# Mutating a nanobody against glycine cleavage system H protein

The target is glycine cleavage system H protein from Victivallis.

Target sequence: MRVFTQDHLWLDYEDGIVILGLTAYAASRFREDAVLKFPAESRLLFPGVPIASLESSGLLHDIRSPLEGFQLGVNRELQRSPHKLTRSPEEEGWLCQIYCPRWQPAEHLSRRGYEAFLETLPAQRQLAAIHS

Starting nanobody, numbered sequentially along the chain: QVQLQESGGGLVQAGGSLRLSCAASEHTYSTSYTGWFRQAPGKEREFVAAILAIDGFAYYADSVKGRFTISRDNAKRTQYLQMSSLKPEDTAVYYCAAVDAENGRLFERYMQYWGQGTQVTVSS

The predicted pose of the binder on its target:
Amino acid sequence: MRVFTQDHLWLDYEDGIVILGLTAYAASRFREDAVLKFPAESRLLFPGVPIASLESSGLLHDIRSPLEGFQLGVNRELQRSPHKLTRSPEEEGWLCQIYCPRWQPAEHLSRRGYEAFLETLPAQRQLAAIHS
Amino acid sequence: QVQLQESGGGLVQAGGSLRLSCAASEHTYSTSYTGWFRQAPGKEREFVAAILAIDGFAYYADSVKGRFTISRDNAKRTQYLQMSSLKPEDTAVYYCAAVDAENGRLFERYMQYWGQGTQVTVSS
């Protein structure tokens, strides 16, 4: 089952593992030439800890963990094939996977809840607006 | 090409122990994740245990936690599932599975390589 955060992440959960990435909404705000970096290998994550960064048009955007857990790995294919982040963000563009056996999906938005949340946002969310 | 072979299955009395092995046939095999799944007759296949190659981190399904131990011998390209305190409900075909570390997602549907399975039967 997939759930969503207000920070525009999708989360899939199975067998104590959360896989996460950018929603299509978030990914549409970046150019295909955006540079993705994964920070140094701290395995222990808490809400708000940076797990990736995107540099696009000279601006840096941190992607932060939505949960507490133990990081099992990141999608290193995105370093060779960065276009997957923007072209397939909700599948091949996954970012990291986290061991989180006590994770509870009820704390996050359903797809319908996320779509309703998107309707509350300013209609003109552009890369320039994200970078300001 | 990676091929996985399970061994060590058989018949065992309840409360007994059994050790399953999963050997990889390819020297260039560099998977970051190997795991075990099992399927009892008439049931869906379920996760049992997994281990990461990079640092040996292991995790388990709640139903086997404390009774099963997964380990890895990288020199032999073999992983082991030590099963202890076996119960009749552990009766199943056990499959090993693996995924490439660099691009592998750790869900069952993303497993790239599967063994043929080994039968474990626990009698009361």
């Amino acid at each position: 089952m997939r759930v969503f955060t207000q920070d525009h992440l999708w989360l899939d959960y199975e067998d104590g593992i959360v896989i996460l990435g950018l929603t299509a909404y978030a990914a549409s705000r970046f150019r295909e030439d955006a540079v993705l970096k994964f920070p140094a290998e701290s395995r222990l994550l808490f809400p708000g800890v940076p797990i990736a960064s995107l540099e696009s048009s000279g601006l840096l955007h941190d992607i932060r963990s939505p949960l507490e857990g133990f990081q099992l790995g990141v999608n290193r294919e995105l370093q060779r094939s960065p276009h997957k982040l923007t072209r397939s963000p909700e599948e091949e563009g996954w970012l990291c996977q986290i061991y989180c056996p006590r994770w509870q999906p009820a704390e996050h938005l359903s797809r319908r809840g996320y779509e309703a949340f998107l309707e509350t946002l300013p209609a003109q969310r552009q890369l320039a607006a994200i970078h300001s | 090409q990676v091929q996985l072979q399970e061994s060590g299955g058989g018949l065992v009395q309840a409360g007994g122990s059994l050790r399953l092995s999963c050997a990889a046939s390819e020297h260039t095999y560099s998977t970051s994740y190997t795991g075990w799944f099992r399927q009892a007759p008439g049931k869906e296949r379920e996760f049992v245990a997994a281990i990461l190659a990079i640092d040996g981190f292991a995790y388990y399904a709640d139903s086997v936690k404390g009774r099963f131990t997964i380990s890895r011998d990288n020199a032999k390209r073999t992983q082991y599932l030590q099963m202890s305190s076996l119960k009749p409900e552990d009766t199943a075909v056990y499959y090993c599975a693996a995924v490439d570390a660099e691009n592998g997602r750790l869900f069952e549907r993303y497993m790239q390589y599967w063994g043929q399975g080994t039968q474990v039967t626990v009698s009361s």

All structures and outcomes here are computed predictions, not measurements.

## Trial 1: L52V and F107P

Problem: Do L52V and F107P help, hurt or leave predicted binding unchanged?

Solution: They hurt it badly, so the starting design remains the incumbent. The binder's L52, in CDR2, rests on target L72, while its F107, in CDR3, spreads over target D12, Y13, E14, I17 and I19. The variant cannot be placed reliably. Proline removes the aromatic ring and constrains the backbone, a plausible cause, though neither mutation is tested alone.

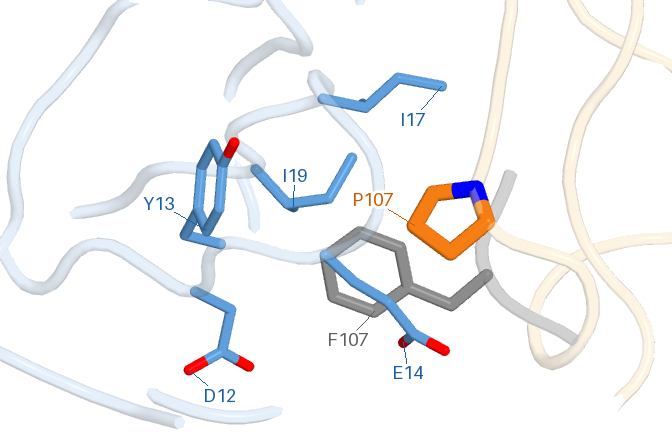
F107P beside target D12, Y13, E14, I17 and I19, with the old side chain gray, the new one orange and target residues blue. Throughout, dashed lines are the polar contacts of just the one model drawn; some don't hold up in repeat predictions, and the text doesn't count them.

## Trial 2: D55F, G104H and R109T

Problem: How are D55F, G104H and R109T predicted to affect complex formation?

Solution: It is predicted to be strongly disfavoured, and the incumbent stays. The binder's D55 and R109 form salt bridges with target R43 and D12 respectively, and its G104 backbone hydrogen-bonds to target Q97. The mutations remove both charges and add bulk at the glycine, but no dependable model shows which matters.

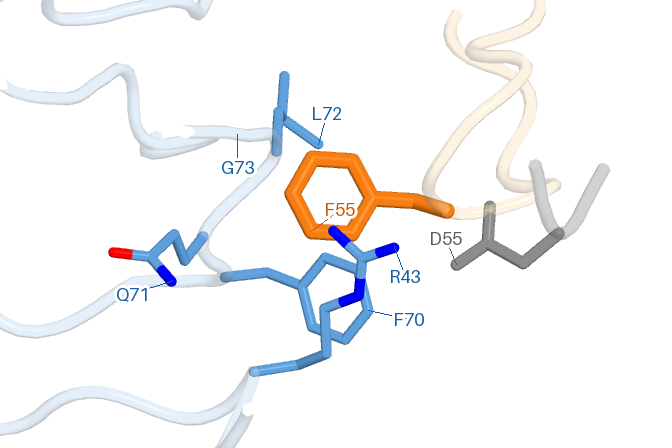
D55F, overlaid on the earlier pose, near target R43, F70 and L72.

## Trial 3: L52G and R105K

Problem: Is the L52G, R105K variant predicted to bind more strongly or more weakly than the incumbent?

Solution: Far more weakly, by prediction, so it is dropped. Glycine gives up the packing against target L72. In CDR3, lysine keeps arginine's contacts with target I19, W94 and the E91 backbone, but not its E91 salt bridge. The binder's Y110 and D55 also lose their bonds to target E91 and R43, and new hydrogen bonds elsewhere apparently fail to compensate.

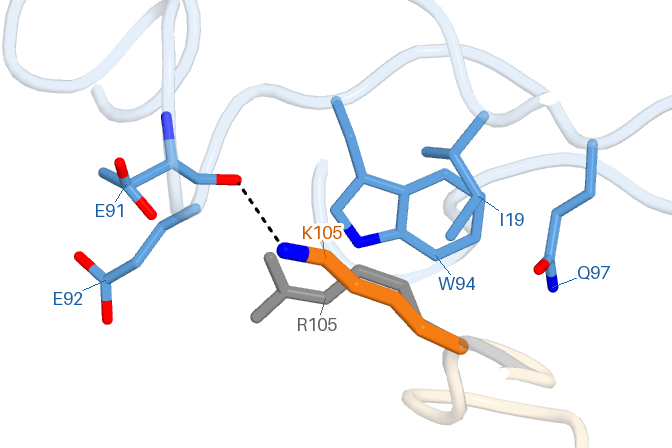
R105K among target I19, E91 and W94.

## Trial 4: D55N, E102D and E108R

Problem: Suppose D55N, E102D and E108R are present. Is the nanobody expected to be a poorer binder?

Solution: No, it is predicted to be a better one, and becomes the incumbent. In CDR3, E102 only grazes the target, whereas the shorter D102 packs against target R76, forms salt bridges with R76 and R80, and makes backbone hydrogen bonds with R76 and E77. The binder's N103 gains a hydrogen bond to target E77. N55 trades the bridge to target R43 for a hydrogen bond to S42, and R108 keeps the backbone bond to target E14. The new hold on the target helix may explain the gain, although no mutation is isolated.

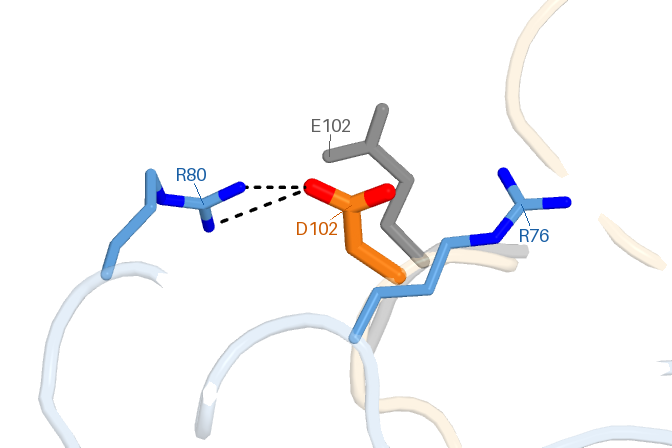
E102D with target R76 and R80.

## Trial 5: I54P and F107L

Problem: After I54P and F107L, how well is the nanobody expected to bind?

Solution: Much less well, the prediction says, and neither is kept. CDR2 position 54 hardly reaches the target with either residue. L107 still meets target E14, I17 and I19 but leaves D12 and Y13, suggesting that leucine covers too little of this strand surface. The binder's F57 also slips off target Y99.

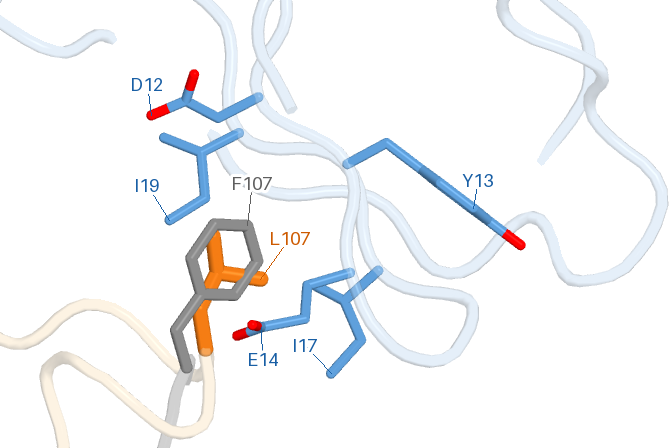
F107L against target D12, Y13, E14, I17 and I19.

## Trial 6: Y59Q, D102G and R109A

Problem: What happens to binding when the nanobody carries Y59Q, D102G and R109A?

Solution: Predicted binding deteriorates sharply, and the incumbent stands. In CDR2, Q59 retains target I17 and Y99 but loses L72. G102 lets go of the target helix, and neighbouring N103 loses target E77. Alanine removes the salt bridge that the incumbent's R109 now makes with target E14. Any of these losses could contribute.

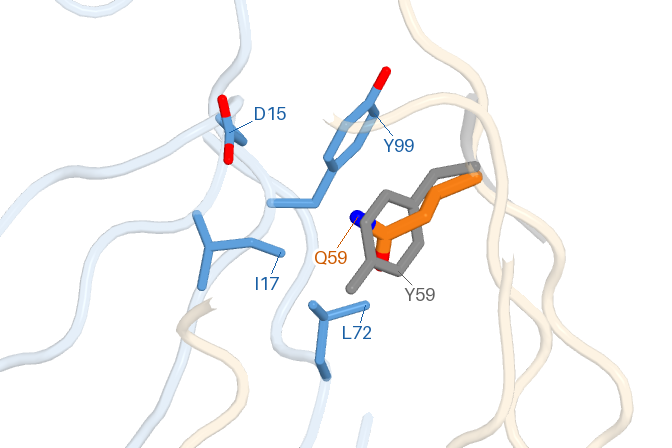
Y59Q near target I17, L72 and Y99.

## Trial 7: L52F, R105I and R109E

Problem: Are L52F, R105I and R109E helpful, harmful or neutral?

Solution: Very harmful to predicted binding, so they are discarded. The incumbent's R105 and R109 pair with target E91 and E14. Removing one positive charge and reversing the other probably suits this acidic surface poorly, and phenylalanine may crowd target L72. No reliable pose emerges to check either idea.

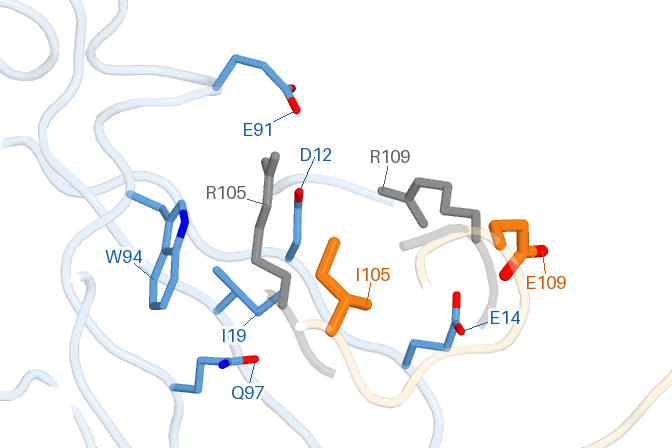
R105I and R109E, overlaid on the earlier pose, near target D12, E14, E91 and W94.

## Trial 8: Y59R, N103F and R105S

Problem: What do Y59R, N103F and R105S do to complex formation?

Solution: It is predicted to be heavily disfavoured, leaving the incumbent in place. Arginine brings charge to the largely hydrophobic target patch of I17, L72 and Y99. Phenylalanine cannot reproduce the side-chain hydrogen bond to target E77, and serine is probably too short to cover target I19 and W94. These are inferences, since the variant's placement is uncertain.

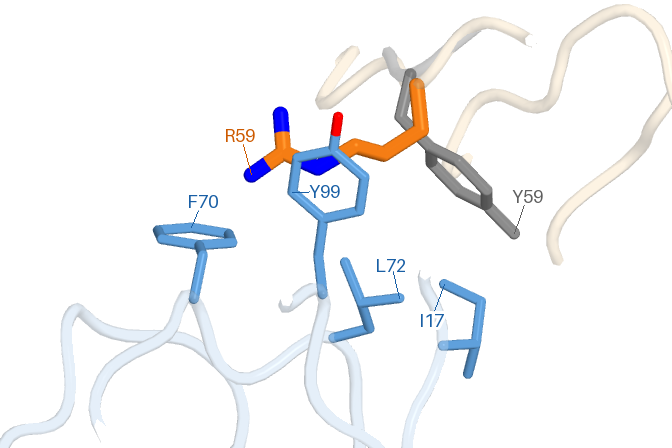
Y59R, overlaid on the earlier pose, near target I17, F70, L72 and Y99.

## Trial 9: S32L, D102E and F107P

Problem: Is the S32L, D102E, F107P variant a stronger or weaker binder than the incumbent?

Solution: It is predicted to be far weaker and is set aside. CDR1 position 32 makes no lasting contact before or after. E102 loses the target helix, P107 loses the target strands around I17 and I19, and the whole binder shifts. Releasing both CDR3 anchors plausibly accounts for the move.

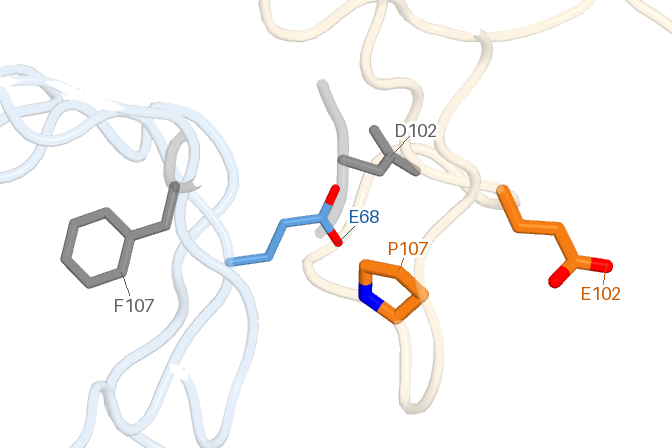
D102E and F107P with target E68, the old binder overlaid on the new pose.

## Trial 10: Y59F and F107H

Problem: Would Y59F and F107H make the nanobody a poorer binder?

Solution: Yes, a far poorer one by prediction, and the incumbent stays. Y59F removes only a hydroxyl from the ring lying against target I17, L72 and Y99. F107H offers a smaller, more polar ring to target I17 and I19, which seems the greater mismatch, but there is no trustworthy pose to confirm it.

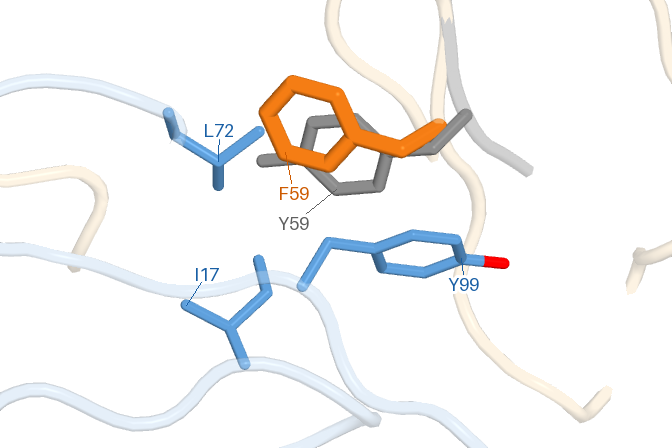
Y59F beside target I17, L72 and Y99.

## Trial 11: N103D and G104S

Problem: How well does the nanobody bind after N103D and G104S?

Solution: It is expected to bind much less well, so both are dropped. The binder's N103 hydrogen-bonds to target E77, which could repel an aspartate. Its G104 bonds through the backbone to target Q97 and may need a conformation that glycine adopts most easily. The variant finds no convincing placement, so both explanations remain tentative.

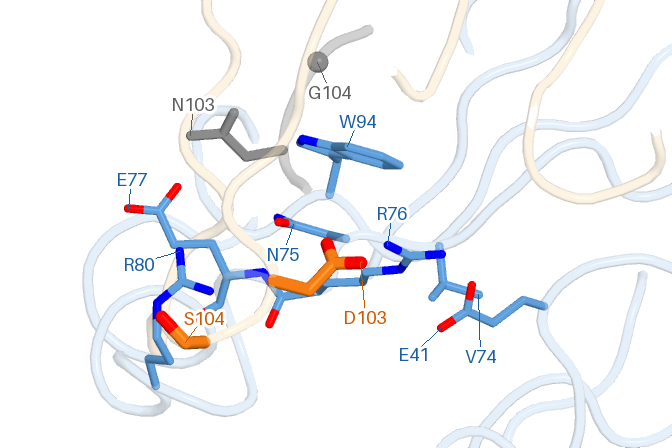
N103D and G104S, overlaid on the earlier pose, near target N75, E77 and W94.

## Trial 12: F57Y and Y59I

Problem: What happens to binding with F57Y and Y59I?

Solution: Predicted binding deteriorates, and the incumbent remains. In CDR2, Y57 preserves the packing against target F70, L72 and Y99. I59 keeps target I17 and Y99 but loses L72, as does the binder's L106. Thinner coverage of that target leucine is a likely cost.

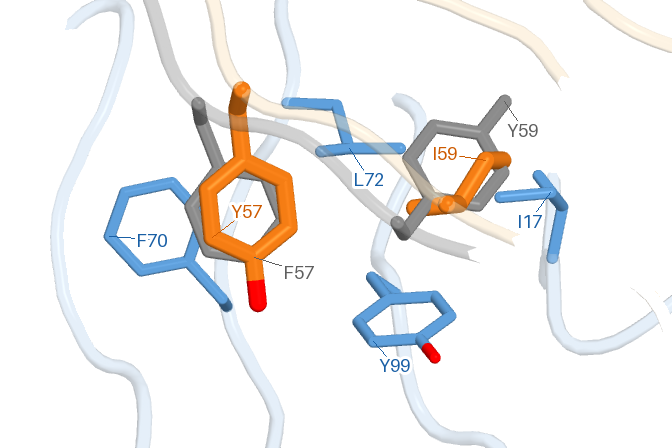
F57Y and Y59I against target I17, F70, L72 and Y99.

## Trial 13: D102W, N103H and L106T

Problem: Do D102W, N103H and L106T help, hurt or make no difference?

Solution: They greatly hurt predicted binding and are not kept. Tryptophan cannot form the salt bridges with target R76 and R80, histidine alters the partner of target E77, and threonine offers less hydrophobic surface where L106 meets target L72 and Q97. The model is too uncertain to apportion blame.

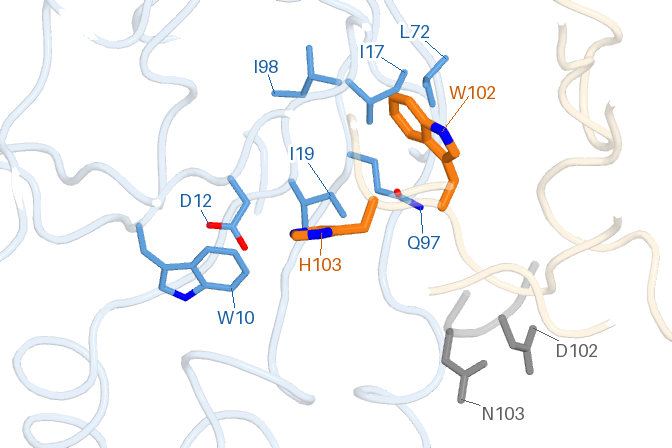
D102W and N103H, overlaid on the earlier pose, with target I17, I19, L72 and Q97.

## Trial 14: L52D and R108I

Problem: What outcome is predicted for complex formation with L52D and R108I?

Solution: It is predicted to be strongly disfavoured, and the incumbent holds. D52 merely brushes target L72, while I108 preserves the backbone bond to target E14. The binder's F57 loses target Y99, and its D102 loosens on target R76. A charge beside a hydrophobic leucine may unsettle the wider interface.

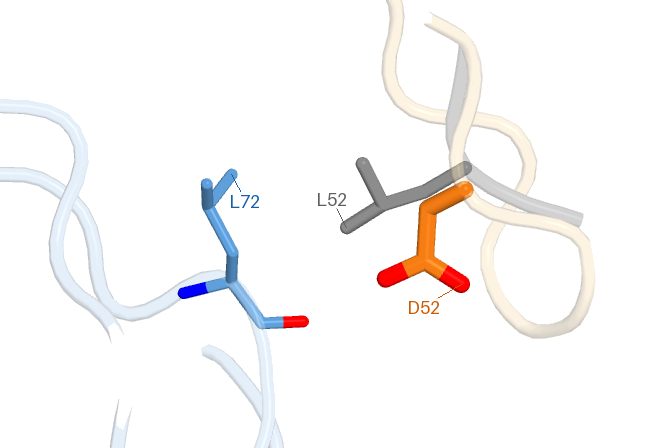
L52D next to target L72.

## Trial 15: D102T and R105I

Problem: Is the D102T, R105I variant stronger or weaker than the incumbent?

Solution: Its predicted binding is far weaker, so it is dropped. T102 only skims target R76 and E77, without aspartate's salt bridges. I105 still lies against target I19 and W94 but no longer bonds to E91. Hydrophobic packing apparently cannot replace these polar contacts.

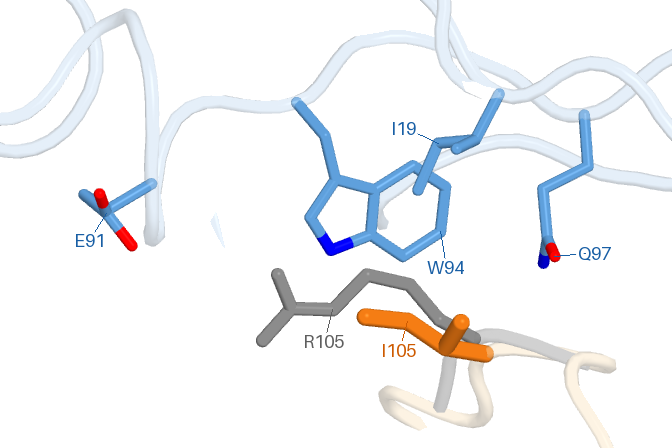
R105I among target I19, E91, W94 and Q97.

## Trial 16: S32L and L52V

Problem: Suppose the nanobody has S32L and L52V. Does it become a poorer binder?

Solution: No, it is predicted to be a better one, and takes over as incumbent. L32, like serine, has no persistent target contact, and V52 keeps the packing against target L72. The binder's L106 gains target I17, while its D102 loses a backbone bond to target E77. These small changes do not clearly explain the gain. Both mutations appear earlier alongside F107P, which casts further suspicion on that proline.

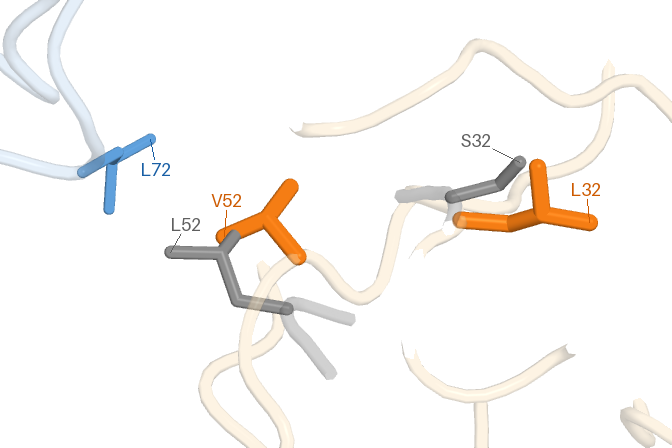
L52V and S32L with target L72.

## Trial 17: G104M, R105M and F107V

Problem: After G104M, R105M and F107V, how well does the nanobody bind?

Solution: Far less well, according to the prediction, and the incumbent is unchanged. The methionines replace the flexible glycine by target Q97 and the arginine that bonds to the target E91 backbone. Valine is probably too small to span the target strands as F107 does. No reliable structure tests these explanations.

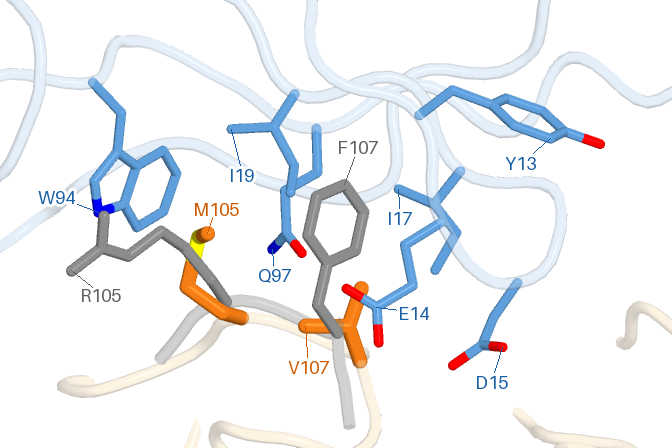
F107V and R105M near target Y13, E14, I17, I19 and W94.

## The final design

The best design comes from trial 16 and carries S32L, L52V, D55N, E102D and E108R. It is predicted to bind far better than the start, with a confidently modelled interface.

Final sequence: QVQLQESGGGLVQAGGSLRLSCAASEHTYSTLYTGWFRQAPGKEREFVAAIVAINGFAYYADSVKGRFTISRDNAKRTQYLQMSSLKPEDTAVYYCAAVDADNGRLFRRYMQYWGQGTQVTVSS

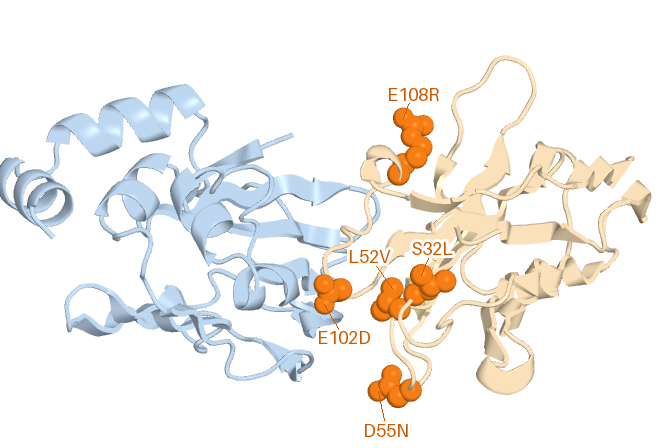
The final complex, with the target pale blue, the binder pale orange and side chains that differ from the start as orange spheres.

## What this target wants from a binder

The predictions favour hydrophobic cover for the target's strands. In CDR2, that means valine or leucine at 52 against target L72, and aromatic rings at 57 and 59 around target L72 and Y99. In CDR3, it means L106 and the broad F107 ring near target I17 and I19.

They also favour specific polar partners in CDR3: a short, acidic D102 at target R76 and R80, a neutral N103 at target E77, and arginines at 105 and 109 for the target E91 backbone and E14. Binder positions 104, 106 and 108 supply backbone hydrogen bonds, with glycine apparently preferred at 104.

The predictions argue against shrinking F107, putting glycine or a charge at 52, replacing D102, or removing those arginines. Because every trial combines mutations, each of these preferences is an inference.